Designing a minibinder against a Paenibacillus helix-turn-helix protein

The target was a helix-turn-helix domain containing protein from Paenibacillus, possibly just one domain of it.

Target sequence: MASKGIEKDRRSIYLACEEMDFTWKRKDVDDFELMWSEGKSIRQIGEVLNRDPDEVLVLALDRIKNRKIEERPGGALGAMA

Its site comprised a helical face, including W36, I42 and the stretch from P53 to K65, and loop residues from E18 to F22 and E71 to L77.

The starting binder had 71 residues: QSALLAQMKRVLDFFESAEGFSPEFRKEVVSHLQTIYQYFKKKVRESNSPDAEEMERILREMEKVIKKLRQ

A model of the two together, with the target as the first chain:
């Protein structure tokens, strides 16, 4: 398959870029919750914590489910840089 | 492979928690959930795992949540 050849040939960085990680250091969770309370977008939070915004989104859902943060007024996460 | 299944199960729990969101928040959330769904769909397609049946079931549940959020 062409994708296997690309994967093996020279794209070890490509493999890393395609991996998502949904685990978090406790300190980074605390930092996330503070920035959420400040109204920062998940893209801004991801830039600060060096995490993919989709990974940050999943953390937000977890913290809402566990009632550690609330859905923000207006619901807008749209401060996408 | 068993790590992928475990990740998918955890993430599905978070997809399901999204059903109570306000319409405004749903718009923002659903695009990210779609990206995550496509990521797992690709990973499952690329895997040759004995857990494929369970992984496909989880993908179907993720898709159901996304469709509900888009309504």
């Amino acid at each position: 398959m062409a994708s296997k050849g690309i994967e093996k040939d020279r794209r070890s960085i490509y493999l890393a870029c395609e991996e998502m990680d949904f685990t978090w250091k406790r300190k980074d969770v605390d930092d996330f919750e503070l920035m959420w309370s400040e109204g920062k977008s998940i893209r801004q939070i991801g830039e600060v914590l060096n995490r993919d915004p989709d990974e940050v989104l999943v953390l937000a859902l977890d913290r809402i489910k566990n009632r550690k943060i609330e859905e923000r007024p207006g619901g807008a996460l749209g401060a996408m840089a | 492979q068993s790590a992928l299944l475990a990740q998918m199960k955890r993430v599905l729990d978070f997809f399901e928690s999204a059903e109570g969101f306000s319409p405004e928040f749903r718009k923002e959330v659903v695009s990210h959930l779609q990206t995550i769904y496509q990521y797992f769909k690709k990973k499952v397609r690329e895997s040759n795992s004995p857990d494929a049946e369970e992984m496909e079931r989880i993908l179907r549940e993720m898709e159901k949540v996304i469709k509900k959020l888009r309504q």

It met the target with its first two helices and the loop between them. All structures and binding effects here were computed rather than measured, and the predictions may be mistaken.

With F14->R + I36->W applied to the binder, binding was predicted to be greatly reduced. F14 had rested against the target's V58, L61 and D62, and I36 against its D54. The variant could not be placed reliably. A charge beside hydrophobic residues or a bulky indole might have been responsible, but the edits were not separated.

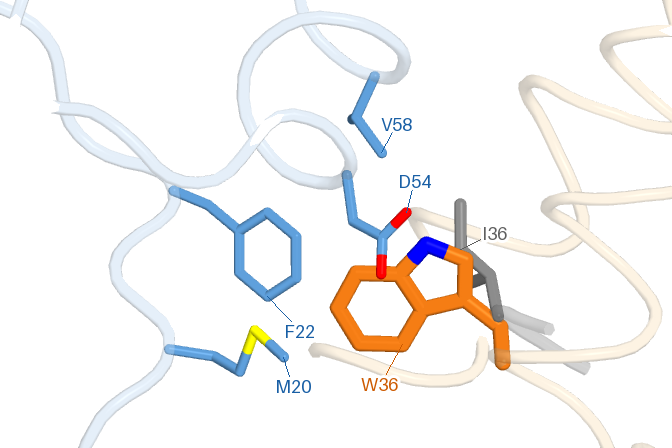
The binder's I36->W near target M20, F22, D54 and V58, with the old side chain gray, the new one orange and target residues blue. Here and below, any dashes link polar atoms that lie close in one sampled model; only those that persist from model to model count as bonds in the text.

Against the running best, the E28->W variant lost on predicted affinity. The glutamate had lain against the target's L77. No dependable pose emerged with tryptophan, which was perhaps too large for a place beside that loop.

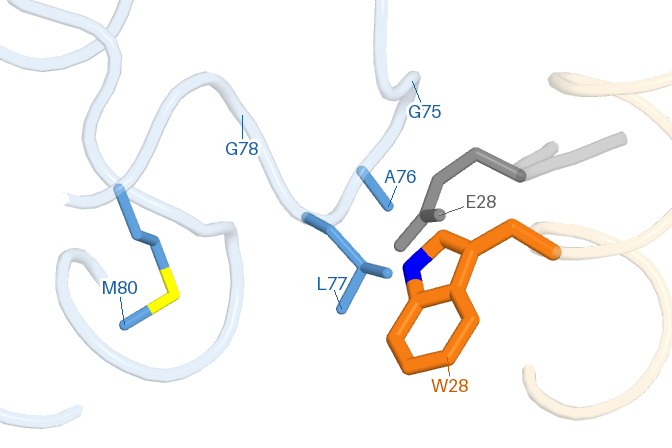
The binder's E28->W near target G75, A76 and L77.

The V11->T variant's modelled engagement with the target faded sharply. Valine had touched the ring of the target's F22, and with threonine the binding mode became uncertain. The two are nearly the same shape, so the likely cost was a hydroxyl where a methyl had suited the nonpolar surroundings.

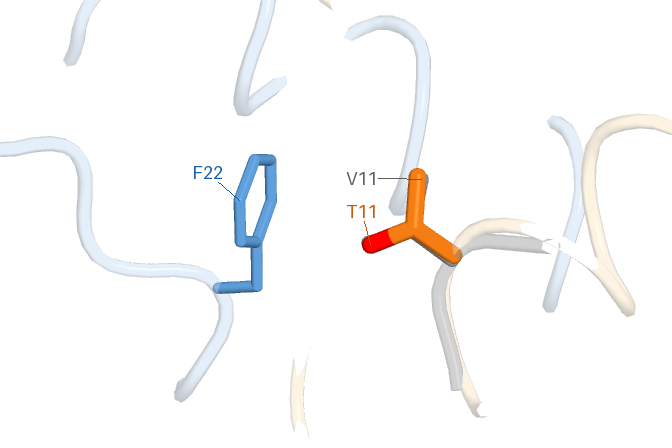
The binder's V11->T beside target F22, with the variant laid onto the earlier design's pose.

When K43->L was introduced, the computed verdict for binding was impairment. Lysine had formed a salt bridge with the target's E19. Leucine offers an acid no such pairing, which may explain the result, although its position was too uncertain to interpret.

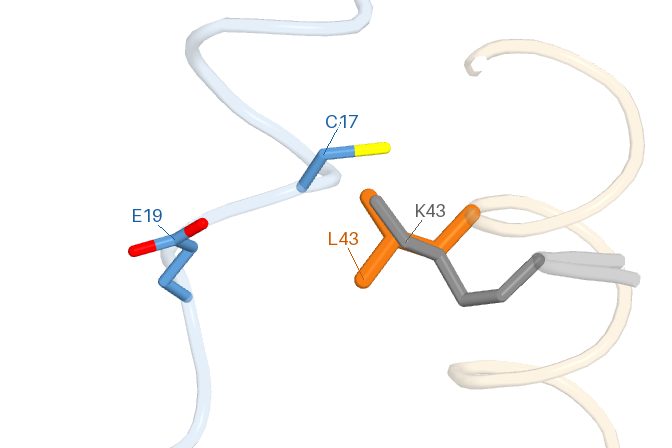
The binder's K43->L near target C17 and E19.

With F14->Y, binding was expected to increase relative to the running best. Tyrosine kept the ring's contacts with the target's V58, L61 and D62, reached K65, and hydrogen-bonded to D62. The binder's I36 also picked up target M20. The hydroxyl plausibly suited the polar rim of this hydrophobic patch, and the edit was carried forward.

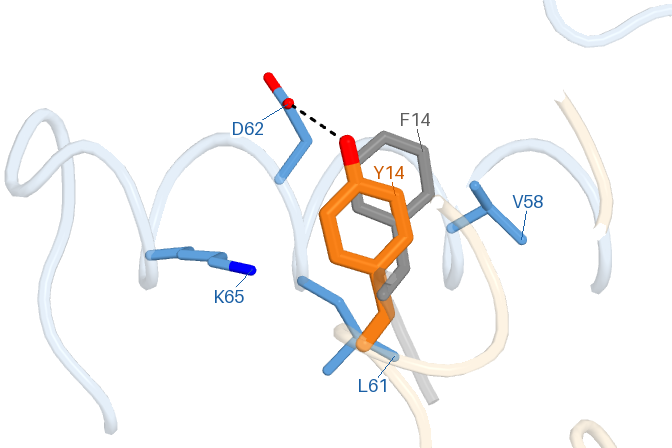
The binder's F14->Y among target V58, L61, D62 and K65.

With Q7->I + E28->L applied, binding was presumably reduced. Isoleucine touched the target's F22 just as glutamine had. Position 28 traded target A76 for G74 and G75 while keeping L77. Elsewhere, the binder's F25 also lost A76, and its K42 gained a salt bridge to target E18. The added hydrophobicity brought no predicted benefit, though neither edit could be blamed alone.

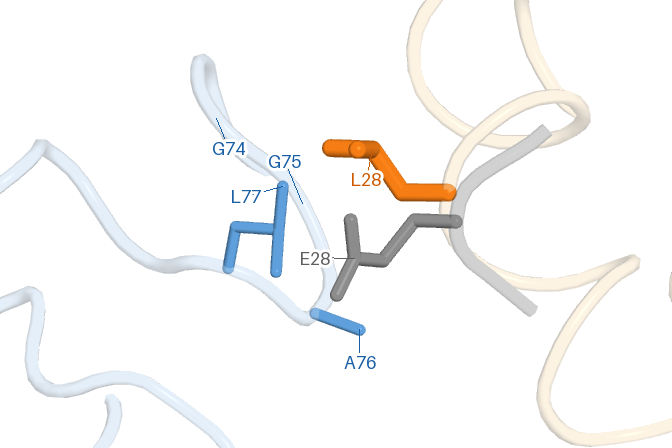
The binder's E28->L along target G74, G75, A76 and L77.

The Y14->L variant won on predicted affinity and became the running best. Leucine retained the target's L61 and D62 but gave up V58, K65 and the hydrogen bond, so the contacts did not explain the gain. Evidently neither ring nor hydroxyl was required, and a compact aliphatic side chain may simply have fitted better.

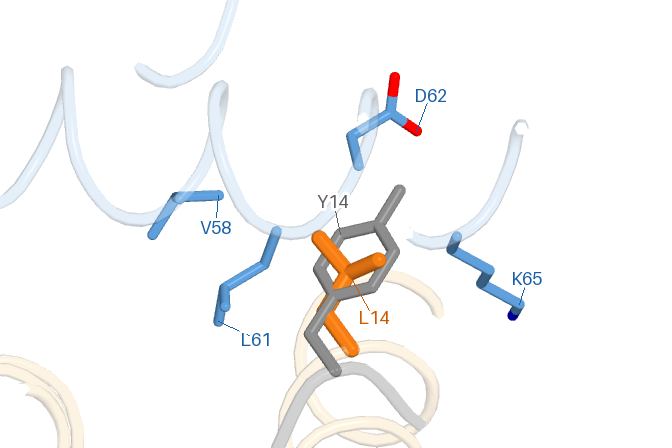
The binder's Y14->L among target V58, L61, D62 and K65.

The Y39->D variant's engagement with the target likely faded. Tyrosine had lain against the target's E19 and M20 and hydrogen-bonded to the M20 backbone. Aspartate preserved both interactions with M20 but lost E19. A short, negative side chain was probably a poor match for this acidic loop.

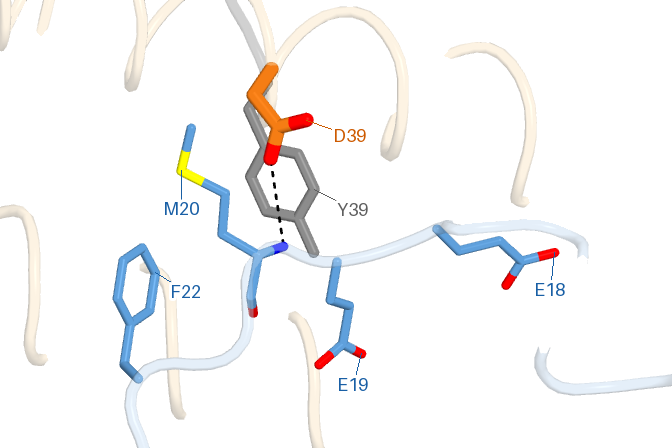
The binder's Y39->D near target E18, E19, M20 and F22.

When T35->R + I36->V was introduced, the computed verdict was improvement, and both edits were kept. Threonine had merely touched the target's D54, whereas arginine added a salt bridge. Valine held on to target M20 but withdrew from D54 and V58. Meanwhile the binder's H32 reached target P53, and its L33 met target L57 and L61. Charge pairing and a closer seating of the second helix could both have contributed.

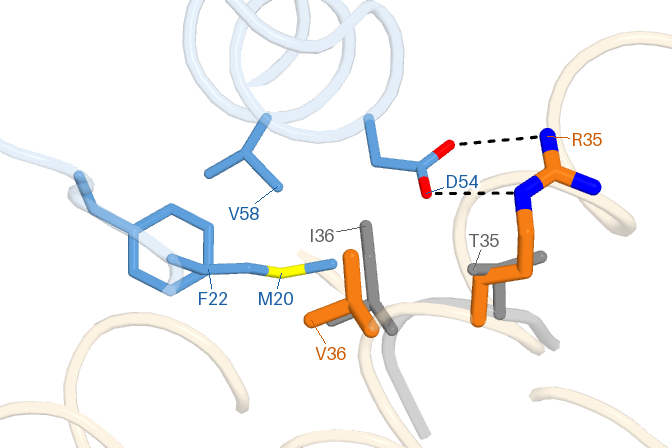
The binder's T35->R + I36->V near target M20, F22, D54 and V58.

With Q7->Y + Y39->F, binding was expected to fall far below the running best. The new Y7 kept the target's F22 and hydrogen-bonded to its D21 backbone. Position 39, stripped of its hydroxyl, lost the hydrogen bond it had by then made to target E19, and left E19 and M20 for C17. The binder's E28 and L33 also lost target G75 and L61, respectively. The missing hydroxyl was a reasonable suspect, but was never tested alone.

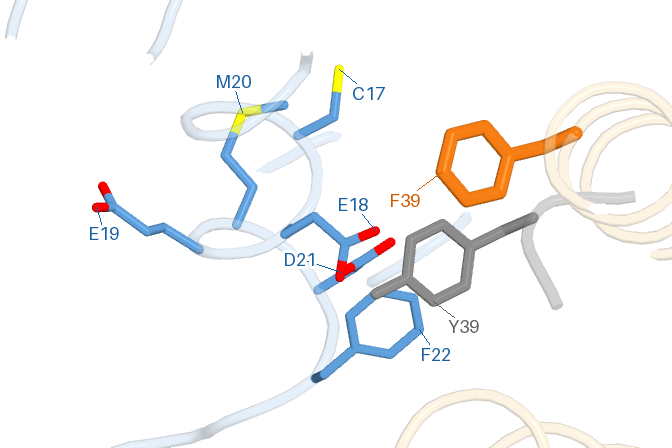
The binder's Y39->F beside the target stretch from C17 to F22.

With K43->R applied, binding was presumably maintained, and lysine stayed. Arginine made no lasting target contact, so the salt bridge to target E19 disappeared, as did the hydrogen bond to it from the binder's Y39. The binder's F25 regained target A76. Set beside the leucine result, this suggested that positive charge near the acidic loop mattered more than one particular bridge.

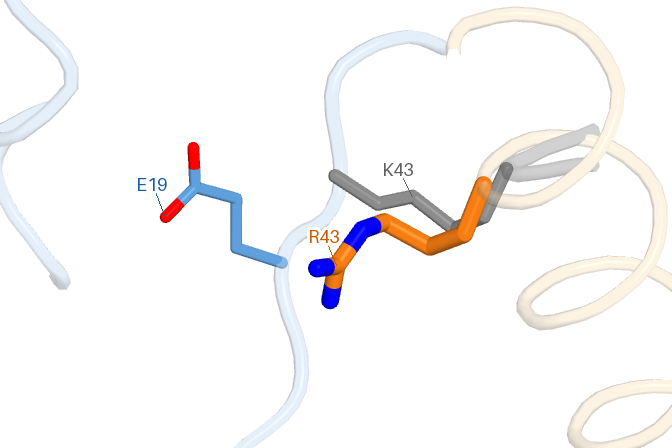
The binder's K43->R near target E19.

Against the running best, the K42->D variant roughly tied on predicted affinity and was not kept. Lysine had only grazed the target's E18, and aspartate found no consistent partner. Tolerance of a charge reversal implied a peripheral position.

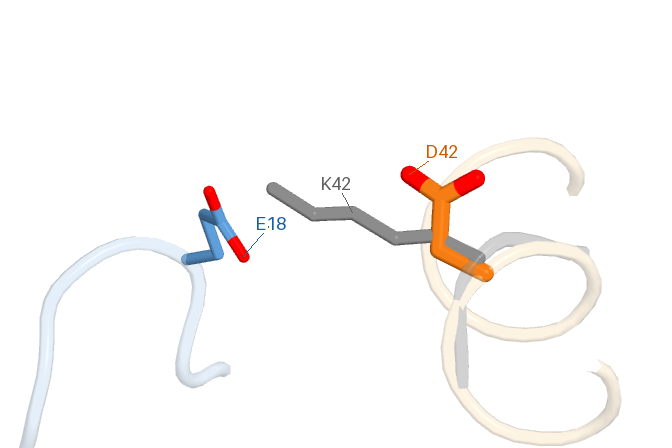
The binder's K42->D near target E18.

The Y39->R variant's engagement likely remained steady, and tyrosine was retained. The pose shifted, however, as position 39 left the target's E19 and M20 for salt bridges with D21 and E55. The binder's K43 switched from target E19 to D21, its V36 moved from target M20 to F22, and its H32 lost target P53. The new charge pairs seemed only to offset what was surrendered.

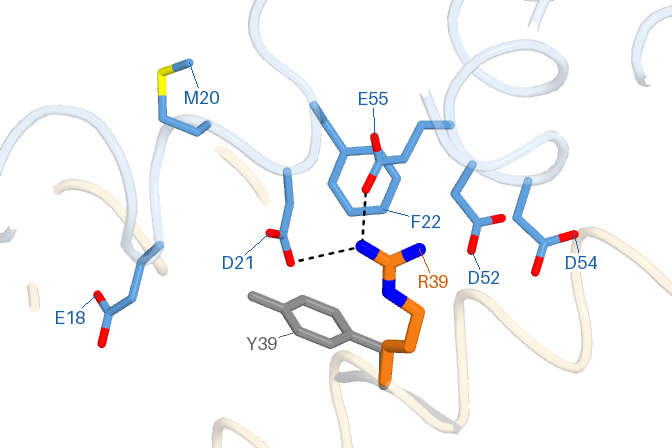
The binder's Y39->R near target M20, D21, F22 and E55.

When V11->I + E28->T was introduced, the computed verdict was improvement, and the pair was carried forward. Valine had by then only brushed the target's F22, while the longer isoleucine sat against it. Threonine kept glutamate's hydrogen bond to the target's A76 backbone and nestled against G75 and A76, releasing G74 and L77. The binder's V36 lost target M20. Fuller hydrophobic contact and a compact polar partner for the loop were both plausible contributors.

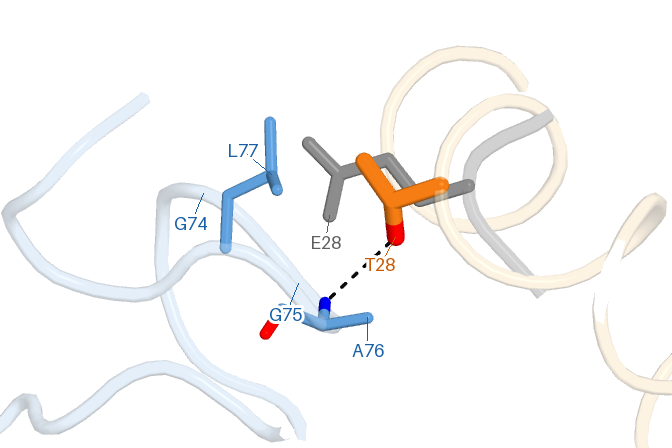
The binder's E28->T along target G74, G75, A76 and L77.

With H32->K + R35->Y, binding was expected to decrease steeply. Lysine replaced histidine's hydrogen bond to the target's D54 with a salt bridge and still touched L57. Tyrosine leaned on D54 but could not reproduce arginine's salt bridge. The binder's L33 lost target L61, while its S17 gained target K65. Since D54 still had a positive partner, the geometry around it apparently mattered as well as charge.

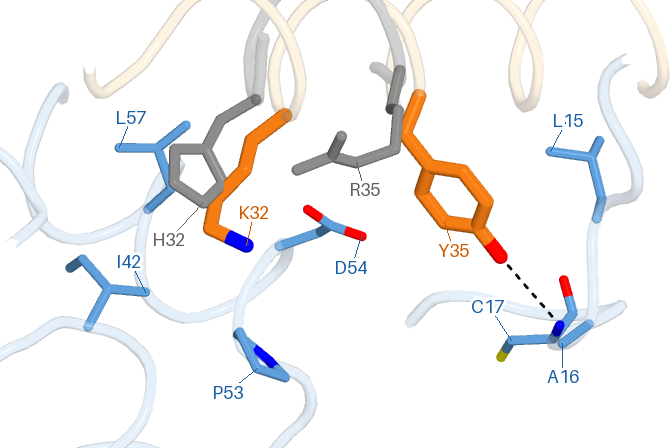
The binder's H32->K + R35->Y near target I42, P53, D54 and L57.

With F21->R applied, binding was presumably about the same, and phenylalanine stayed. Its ring had touched the target's L61, I64 and E71. Arginine lost L61, kept the other two and formed a salt bridge with E71, while the binder's F25 took up target L61. That compensation may explain the tolerance.

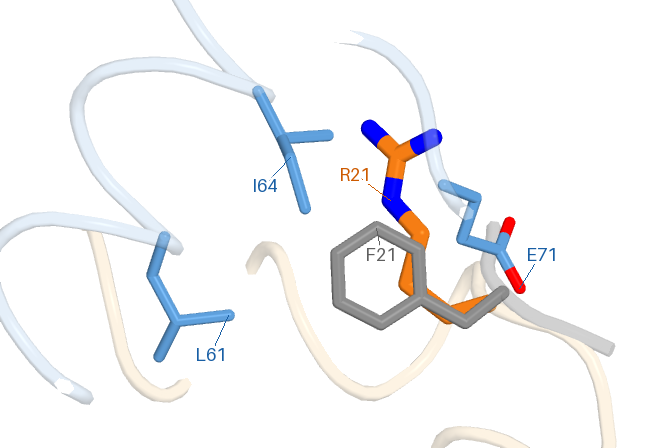
The binder's F21->R among target L61, I64 and E71.

The best design overall carried V11->I + F14->L + E28->T + T35->R + I36->V. It was predicted to bind far better than the start, with a confidently modelled interface.

Final sequence: QSALLAQMKRILDLFESAEGFSPEFRKTVVSHLQRVYQYFKKKVRESNSPDAEEMERILREMEKVIKKLRQ

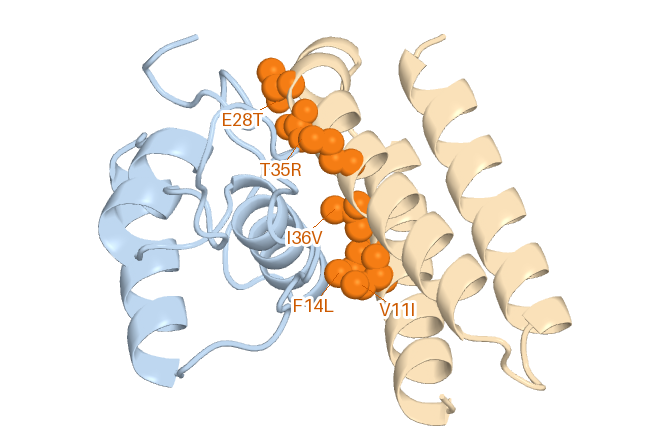
The whole final complex, with the target pale blue, the binder pale orange and side chains that differ from the start as orange spheres.

Taken together, the predictions favored a hydrophobic center with well-placed polar partners around it. The binder's L14, F21, F25, V29 and L33 covered the target's helical face around L57, L61 and I64, with leucine preferred over either ring tried at 14. The target's F22 was met by the binder's Q7, I11, Y39 and F40, and position 11 appeared to need a nonpolar side chain. At the edges, the favored design set H32 and R35 against target D54, the small V36 beside them, Y39 and a positive residue at 43 by the target's E19 loop, and S22 and a compact, polar T28 against target E71 and the A76 backbone. Binder position 42 accepted charge reversal, and 21 and 39 accepted arginine, all without predicted gain.

The predictions argued against threonine at binder position 11, tryptophan at 28, aspartate at 39 and leucine at 43. Evidence from paired edits alone also cautioned against arginine at 14, tryptophan at 36, leucine at 28, phenylalanine at 39, larger hydrophobic or aromatic residues at 7, and replacing H32 and R35 together.